# Editing a minibinder against a Bacillales spore coat protein

Target, a spore coat protein from Bacillales: MNRELDYDSEYESGDELSEKSLEQVLQMSLQRENEMMRTYLITAERVHNNDELQNQLRNFAEGNAKRSRQLIDVLNKNL

Starting minibinder: NKDKFFIRILSIILKSFKKSSKKGGPTDDDIINARQLLINIFIVFLEKYPDVDPERLKKILKRFLKKV

The two are predicted to dock like this:
Amino acid sequence: MNRELDYDSEYESGDELSEKSLEQVLQMSLQRENEMMRTYLITAERVHNNDELQNQLRNFAEGNAKRSRQLIDVLNKNL
Amino acid sequence: NKDKFFIRILSIILKSFKKSSKKGGPTDDDIINARQLLINIFIVFLEKYPDVDPERLKKILKRFLKKV
Repeated sequence: MNRELDYDSEYESGDELSEKSLEQVLQMSLQRENEMMRTYLITAERVHNNDELQNQLRNFAEGNAKRSRQLIDVLNKNL
Repeated sequence: NKDKFFIRILSIILKSFKKSSKKGGPTDDDIINARQLLINIFIVFLEKYPDVDPERLKKILKRFLKKV
């Protein structure tokens, strides 16, 4: 009598459960990068008479966009 | 075990970074972005798993930051 076969998702392959959770972590990171990018760009539009600050905010947003592309590449390889 | 899971995720990101660097090595900007990506994953992981010990994950993160 083998209760392990009857009971469960814990009996599932750790690789399959880990894969869905891994995708979720990567998707959450991608969402965070996109949200921060939007915030930097919106804030840059509100900056007046300070070109240096405005440019720095746009540079931060470029960093977010670059990291978002890297996350999309990782997600597309179905890791 | 959440520590092993975190390590696996960071390893995937580090592997992707090193693979993309083959064409003449990483620029300083590439290194900064890779480190920031590892940090952002750490933050998101703690949000998803609020019961894990942040200090243990911080030690893991620091080891990976040195490998970038």

All structures and outcomes described here were model predictions, not experimental results.

## Both helices and the loop after helix 2

Design 1 put F5I and N33W into the binder, and predicted affinity for the target fell. In helix 1, F5 had rested against target S21 and L22, whereas isoleucine met S18 and S21. In helix 2, N33 had hydrogen-bonded to target R67, whereas tryptophan leaned on K66 without that bond. Binder Y49 gained a hydrogen bond to target S21, but binder V44 lost contact with target V25 and S29. Either edit could have caused the decline, and the starting design remained the incumbent.

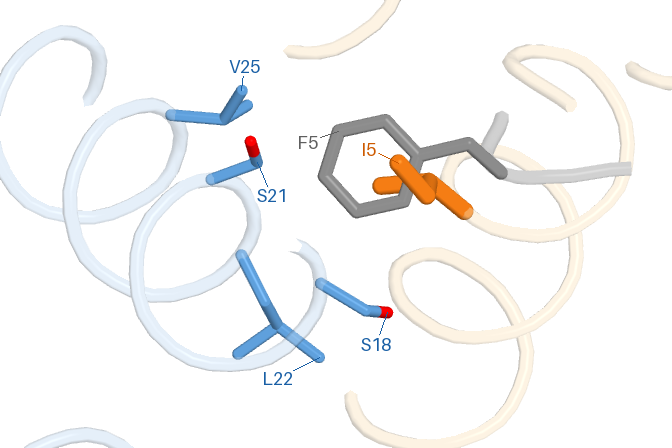
F5I is shown with the old side chain in gray, the new one in orange, and target S18, S21, L22 and V25 in blue. Here and below, any dashes link polar atoms that lie close in one sampled model; the text counts only contacts that most of the models share.

In design 2, I43T with Y49F was predicted to be favorable for binding. Position 43 in helix 2 only grazed target R32 with either side chain. In the loop, Y49 had brushed target S21 and V25, while phenylalanine, lacking the hydroxyl, settled against target E16. Binder K48 also reached target S21. The closer packing may have helped, though neither edit was tested alone. Both were carried forward.

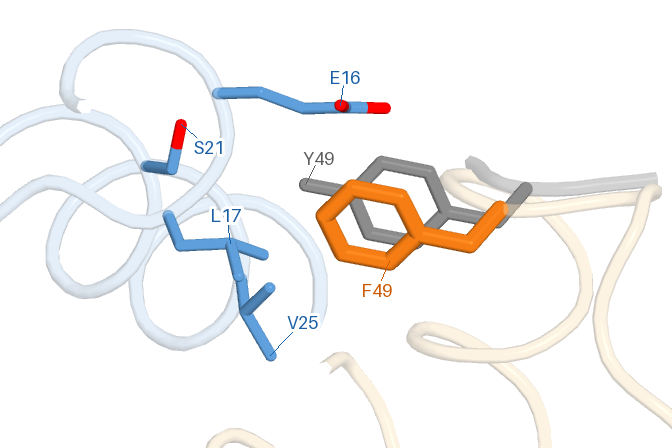
Y49F is shown with target E16, L17, S21 and V25.

After K2Y and L37I, design 3 showed about the same modelled affinity as the incumbent. Tyrosine in helix 1 replaced the K2 salt bridge to target E16 with a hydrogen bond and packing against E16 and L17. In helix 2, isoleucine kept leucine's contacts with target R67 and Q70 but missed L71. The changes may have been minor or may have cancelled, and neither was kept.

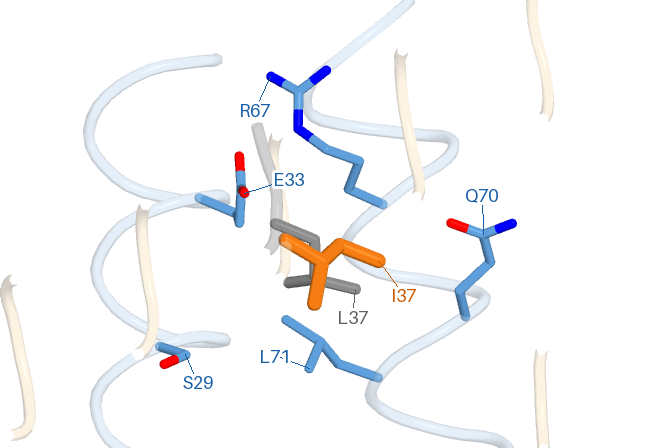
L37I is shown with target S29, E33, R67, Q70 and L71.

According to the structural model, I12V and D29E in design 4 decreased binding. I12 in helix 1 had lain against target L22, which the shorter valine scarcely reached. Position 29 in helix 2 formed a salt bridge to target K66 with either acid, and binder K48 lost contact with target S21. Thinner hydrophobic packing was a plausible cause, and the incumbent stayed.

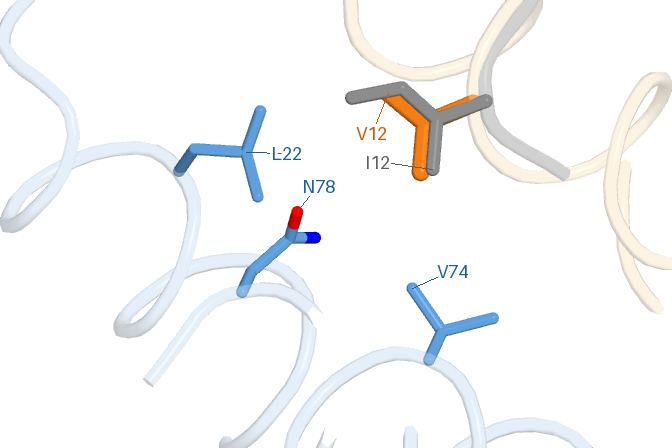
I12V is shown with target L22, V74 and N78.

When N33M and Q36E went into helix 2 in design 5, computed affinity dropped. Methionine spread across target K66, R67 and Q70 but gave up asparagine's hydrogen bond to R67. Glutamate touched target R67 as glutamine had, forming no salt bridge despite its charge. Binder D29 also lost its bridge to target K66, so this basic patch seemed to have been left short of polar partners. Both edits were dropped.

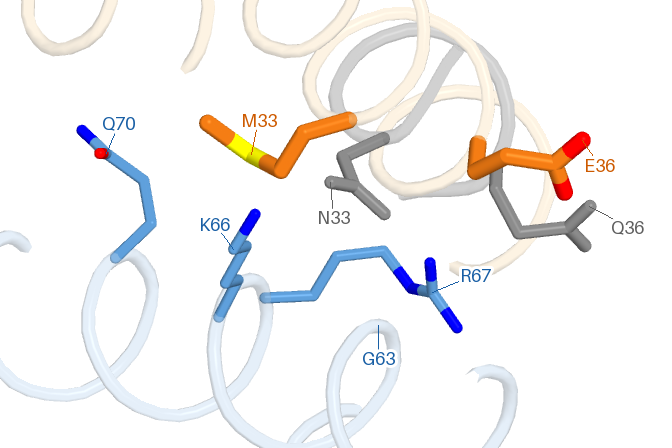
N33M and Q36E are shown with target G63, K66, R67 and Q70.

The pairing of I9L and N40K in design 6 was unfavorable for predicted binding. Leucine in helix 1 kept the contacts with target L22 and V25 and added L26. In helix 2, N40 had hydrogen-bonded to target E33, whereas lysine merely lay against it and brought a positive charge beside target R67. That repulsion may have hurt, as may the loss of binder K2 and F49 contacts with target E16. The incumbent was unchanged.

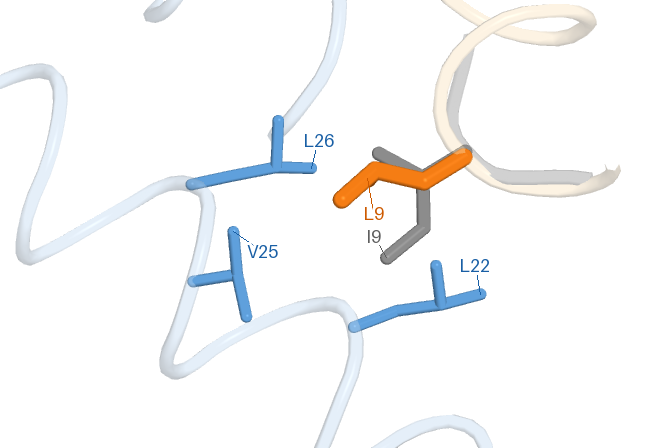
I9L is shown with target L22, V25 and L26.

After F5R and E47N, design 7 showed a predicted loss in affinity relative to the incumbent. The F5 ring had covered target L17, S21 and L22, while arginine offered only a hydrogen bond to S21. E47 in helix 2 had just skimmed target M28, and asparagine found no lasting partner. Among other shifts, binder K2 and F49 again let go of target E16. A charged side chain probably suited the leucine patch poorly, and neither edit was retained.

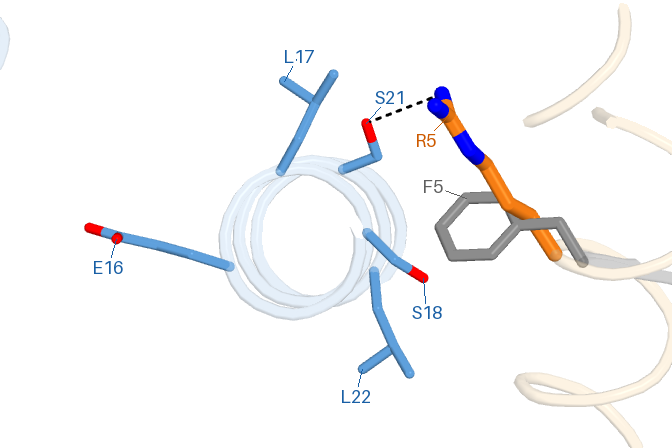
F5R is shown with target E16, L17, S18, S21 and L22.

## The middle of helix 2 and the flanks of helix 1

The model indicated that Q36D and V44T, both in helix 2 of design 8, increased binding. Aspartate made a salt bridge to target R67, which the longer glutamate in design 5 had not, suggesting that geometry mattered along with charge. Threonine, similar to valine in shape, preserved the packing against target V25 and M28 and hydrogen-bonded to S29. Binder N40 also gained hydrogen bonds to the side chain and backbone of target S29. This design became the incumbent.

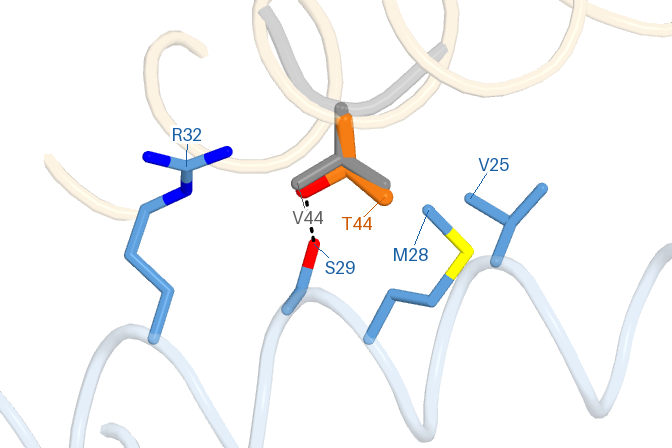
V44T is shown with target V25, M28, S29 and R32.

With F5L and K19E placed in helix 1 for design 9, predicted affinity held roughly steady. Leucine retained target L22 but gave up the ring's contacts with L17 and S21. K19 had lacked a stable partner, whereas glutamate formed a salt bridge with target K77. That gain may have offset the reduced packing and the loss of binder K2 and F49 contacts with target E16. Neither edit was carried forward.

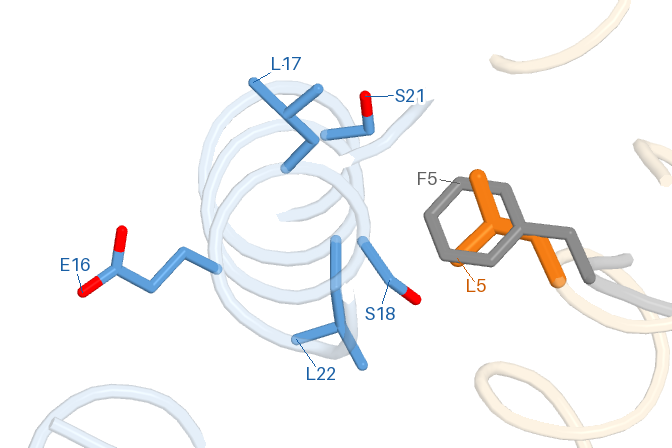
F5L is shown with target E16, L17, S18, S21 and L22.

In design 10, S16E with T44S was favorable for modelled binding. Binder S16 in helix 1 had hardly reached target V74, while the longer glutamate lay along target K77 and formed a salt bridge with it. Serine at 44 kept the contacts with target V25, M28 and S29 and added hydrogen bonds to R32 and the S29 backbone. The backbone of binder N40 bonded to target S29 and R32, and binder I41 met target L26, though binder R8 slipped off target L22. Removing a methyl group may have let helix 2 sit closer. Both edits entered the incumbent.

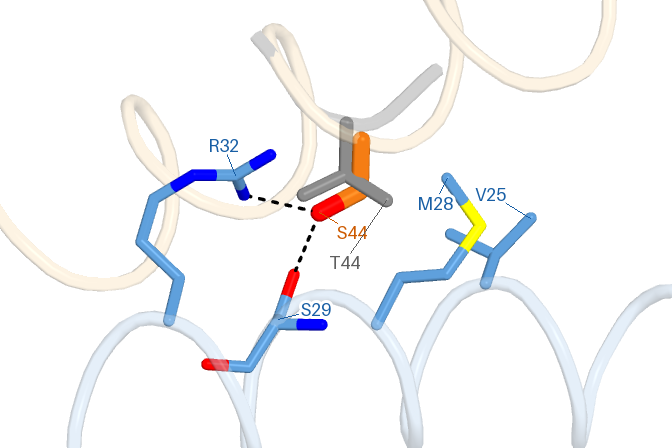
T44S is shown with target V25, M28, S29 and R32.

After K2I and S44F, design 11 showed a large loss in predicted affinity. The model could not place the binder reliably, so the new contacts were unknown. Isoleucine could not have kept the K2 salt bridge to target E16, and phenylalanine put a bulky ring where serine had bonded to target S29 and R32. Crowding at 44 seemed the likelier cause, since position 2 had accepted tyrosine earlier. The incumbent stood.

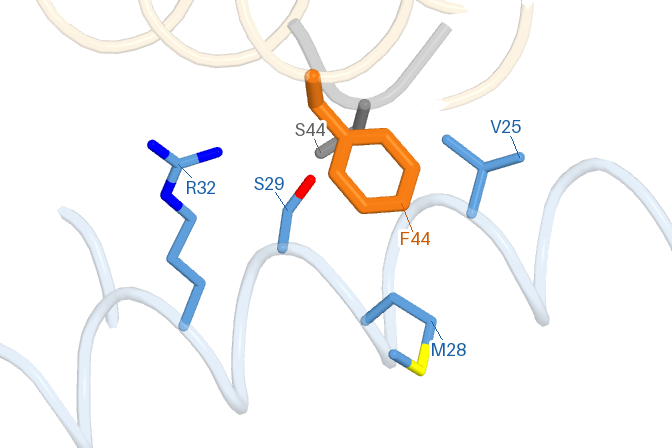
S44F is shown with target V25, M28, S29 and R32.

## The ends of helix 2 and the hydrophobic face

According to the model, N33Q and K48Y in design 12 left binding essentially unaffected. Glutamine kept the hydrogen bond to target R67 but not the one N33 now made to Q70. At the other end of helix 2, tyrosine covered target S21, Q24, V25 and M28 as lysine had, with its hydrogen bond going to S21 instead of Q24. Both looked like workable substitutes, but neither was adopted.

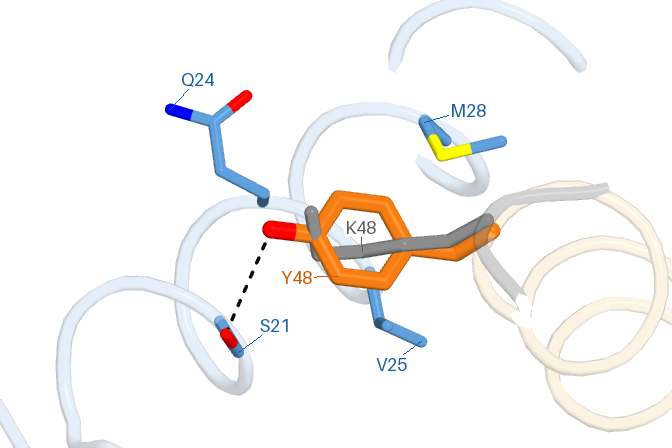
K48Y is shown with target S21, Q24, V25 and M28.

When design 13 introduced I13S and L37N, predicted affinity fell sharply. I13 in helix 1 had contacted target V74, and L37 in helix 2 had rested against target R67 and L71. No dependable bound arrangement emerged for the variant. Making both side chains polar probably removed the cover for this hydrophobic stretch, although their separate shares were unknown. Both edits were discarded.

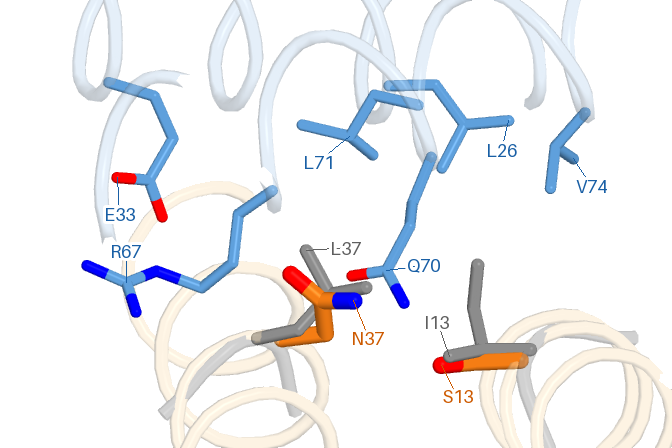
L37N and I13S are shown with the variant laid onto the earlier design's pose, beside target L26, E33, R67, Q70, L71 and V74.

K2S with E47L, in design 14, was computed to be unfavorable for binding. Serine lost the K2 salt bridge to target E16 and found nothing steady in its place. Leucine stayed against target M28 but could not replace the bridge that E47 now made to R32. Binder F49 also left target E16, and the binder N40 backbone lost its bond to target S29. The missing charge pairs offered a reasonable explanation, and the incumbent remained.

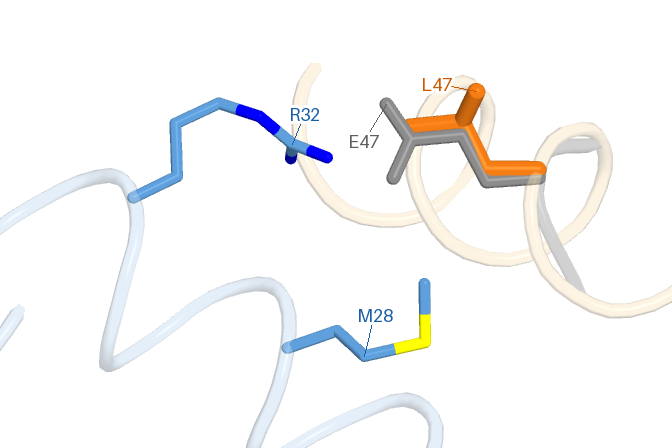
E47L is shown with target M28 and R32.

After I13F and N33Q, design 15 showed near parity with the incumbent in predicted affinity. Phenylalanine extended the contact at 13 from target V74 to L26 and L71 as well, though binder I9 lost target V25. Glutamine kept only the hydrogen bond to target R67, and the salt bridge to target K66 passed from binder D30 to D29. The broader hydrophobic contact brought no clear net gain, and neither edit was kept.

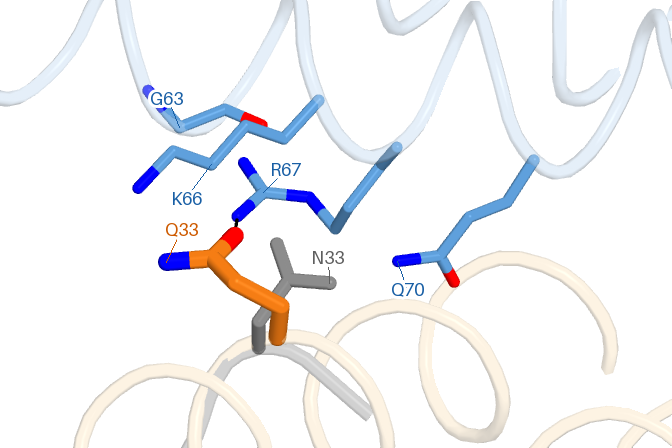
N33Q is shown with target G63, K66, R67 and Q70.

In the structural model, binder edits E16F and N33H in design 16 left binding about the same. Phenylalanine exchanged the salt bridge to target K77 for packing against D73 and V74. Histidine kept the hydrogen bond to target R67, lost the one to Q70 and reached G63. New packing may have compensated for the lost polar contacts, and the incumbent was retained.

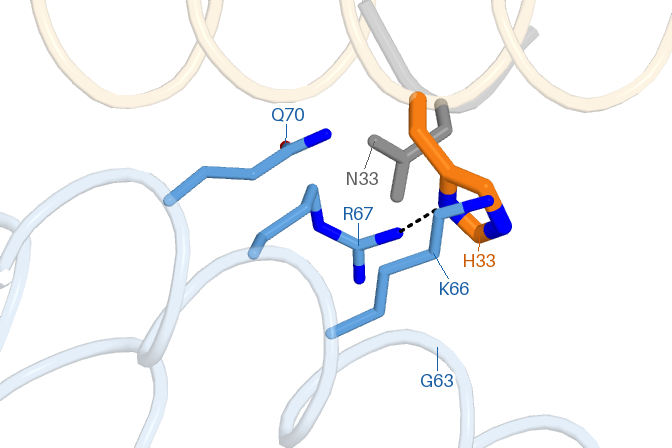
N33H is shown with target G63, K66, R67 and Q70.

## The whole interface

The best design overall was design 10, carrying S16E, Q36D, I43T, V44S and Y49F. Its predicted binding was far better than that of the start, and its interface was modelled with confidence.

Final minibinder: NKDKFFIRILSIILKEFKKSSKKGGPTDDDIINARDLLINIFTSFLEKFPDVDPERLKKILKRFLKKV

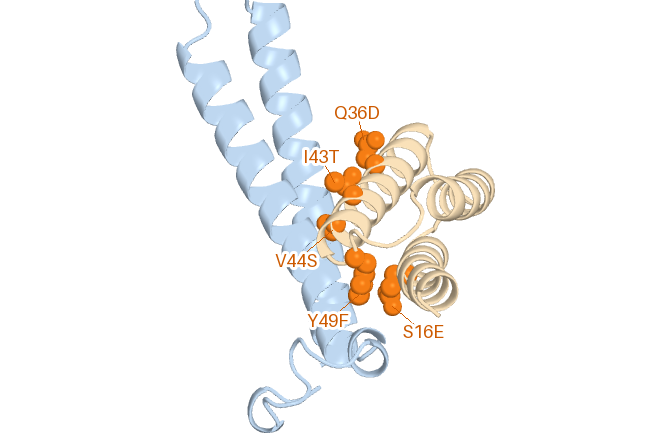
The final complex is shown with the target in pale blue, the binder in pale orange, and side chains that differ from the start as orange spheres.

Because edits came in pairs, the preferences at single positions remained inferences. The predictions favored a compact polar center on binder helix 2, with N40 and a small hydroxyl side chain at 44 bonding to target S29, R32 and E33. Around it they favored hydrophobic side chains: binder F5 and I9 over target L17, L22 and V25, and binder I13, L37 and I41 against target V74, L71 and L26. Binder K48, or a tyrosine there, covered target V25 and M28, and binder F49 met target E16.

They also favored complementary charges, with binder D36 facing target R67, binder E47 facing target R32, and binder K2 facing target E16. Binder position 16 accepted either glutamate for target K77 or an aromatic ring. Position 33 did best with a side chain that hydrogen-bonded to target R67, as asparagine, glutamine and histidine did.

The predictions disfavored designs with bulk at binder position 44, polar residues at both 13 and 37, lysine at 40, arginine or isoleucine at 5, valine at 12, tryptophan or methionine at 33, or the joint loss of the charges at 2 and 47.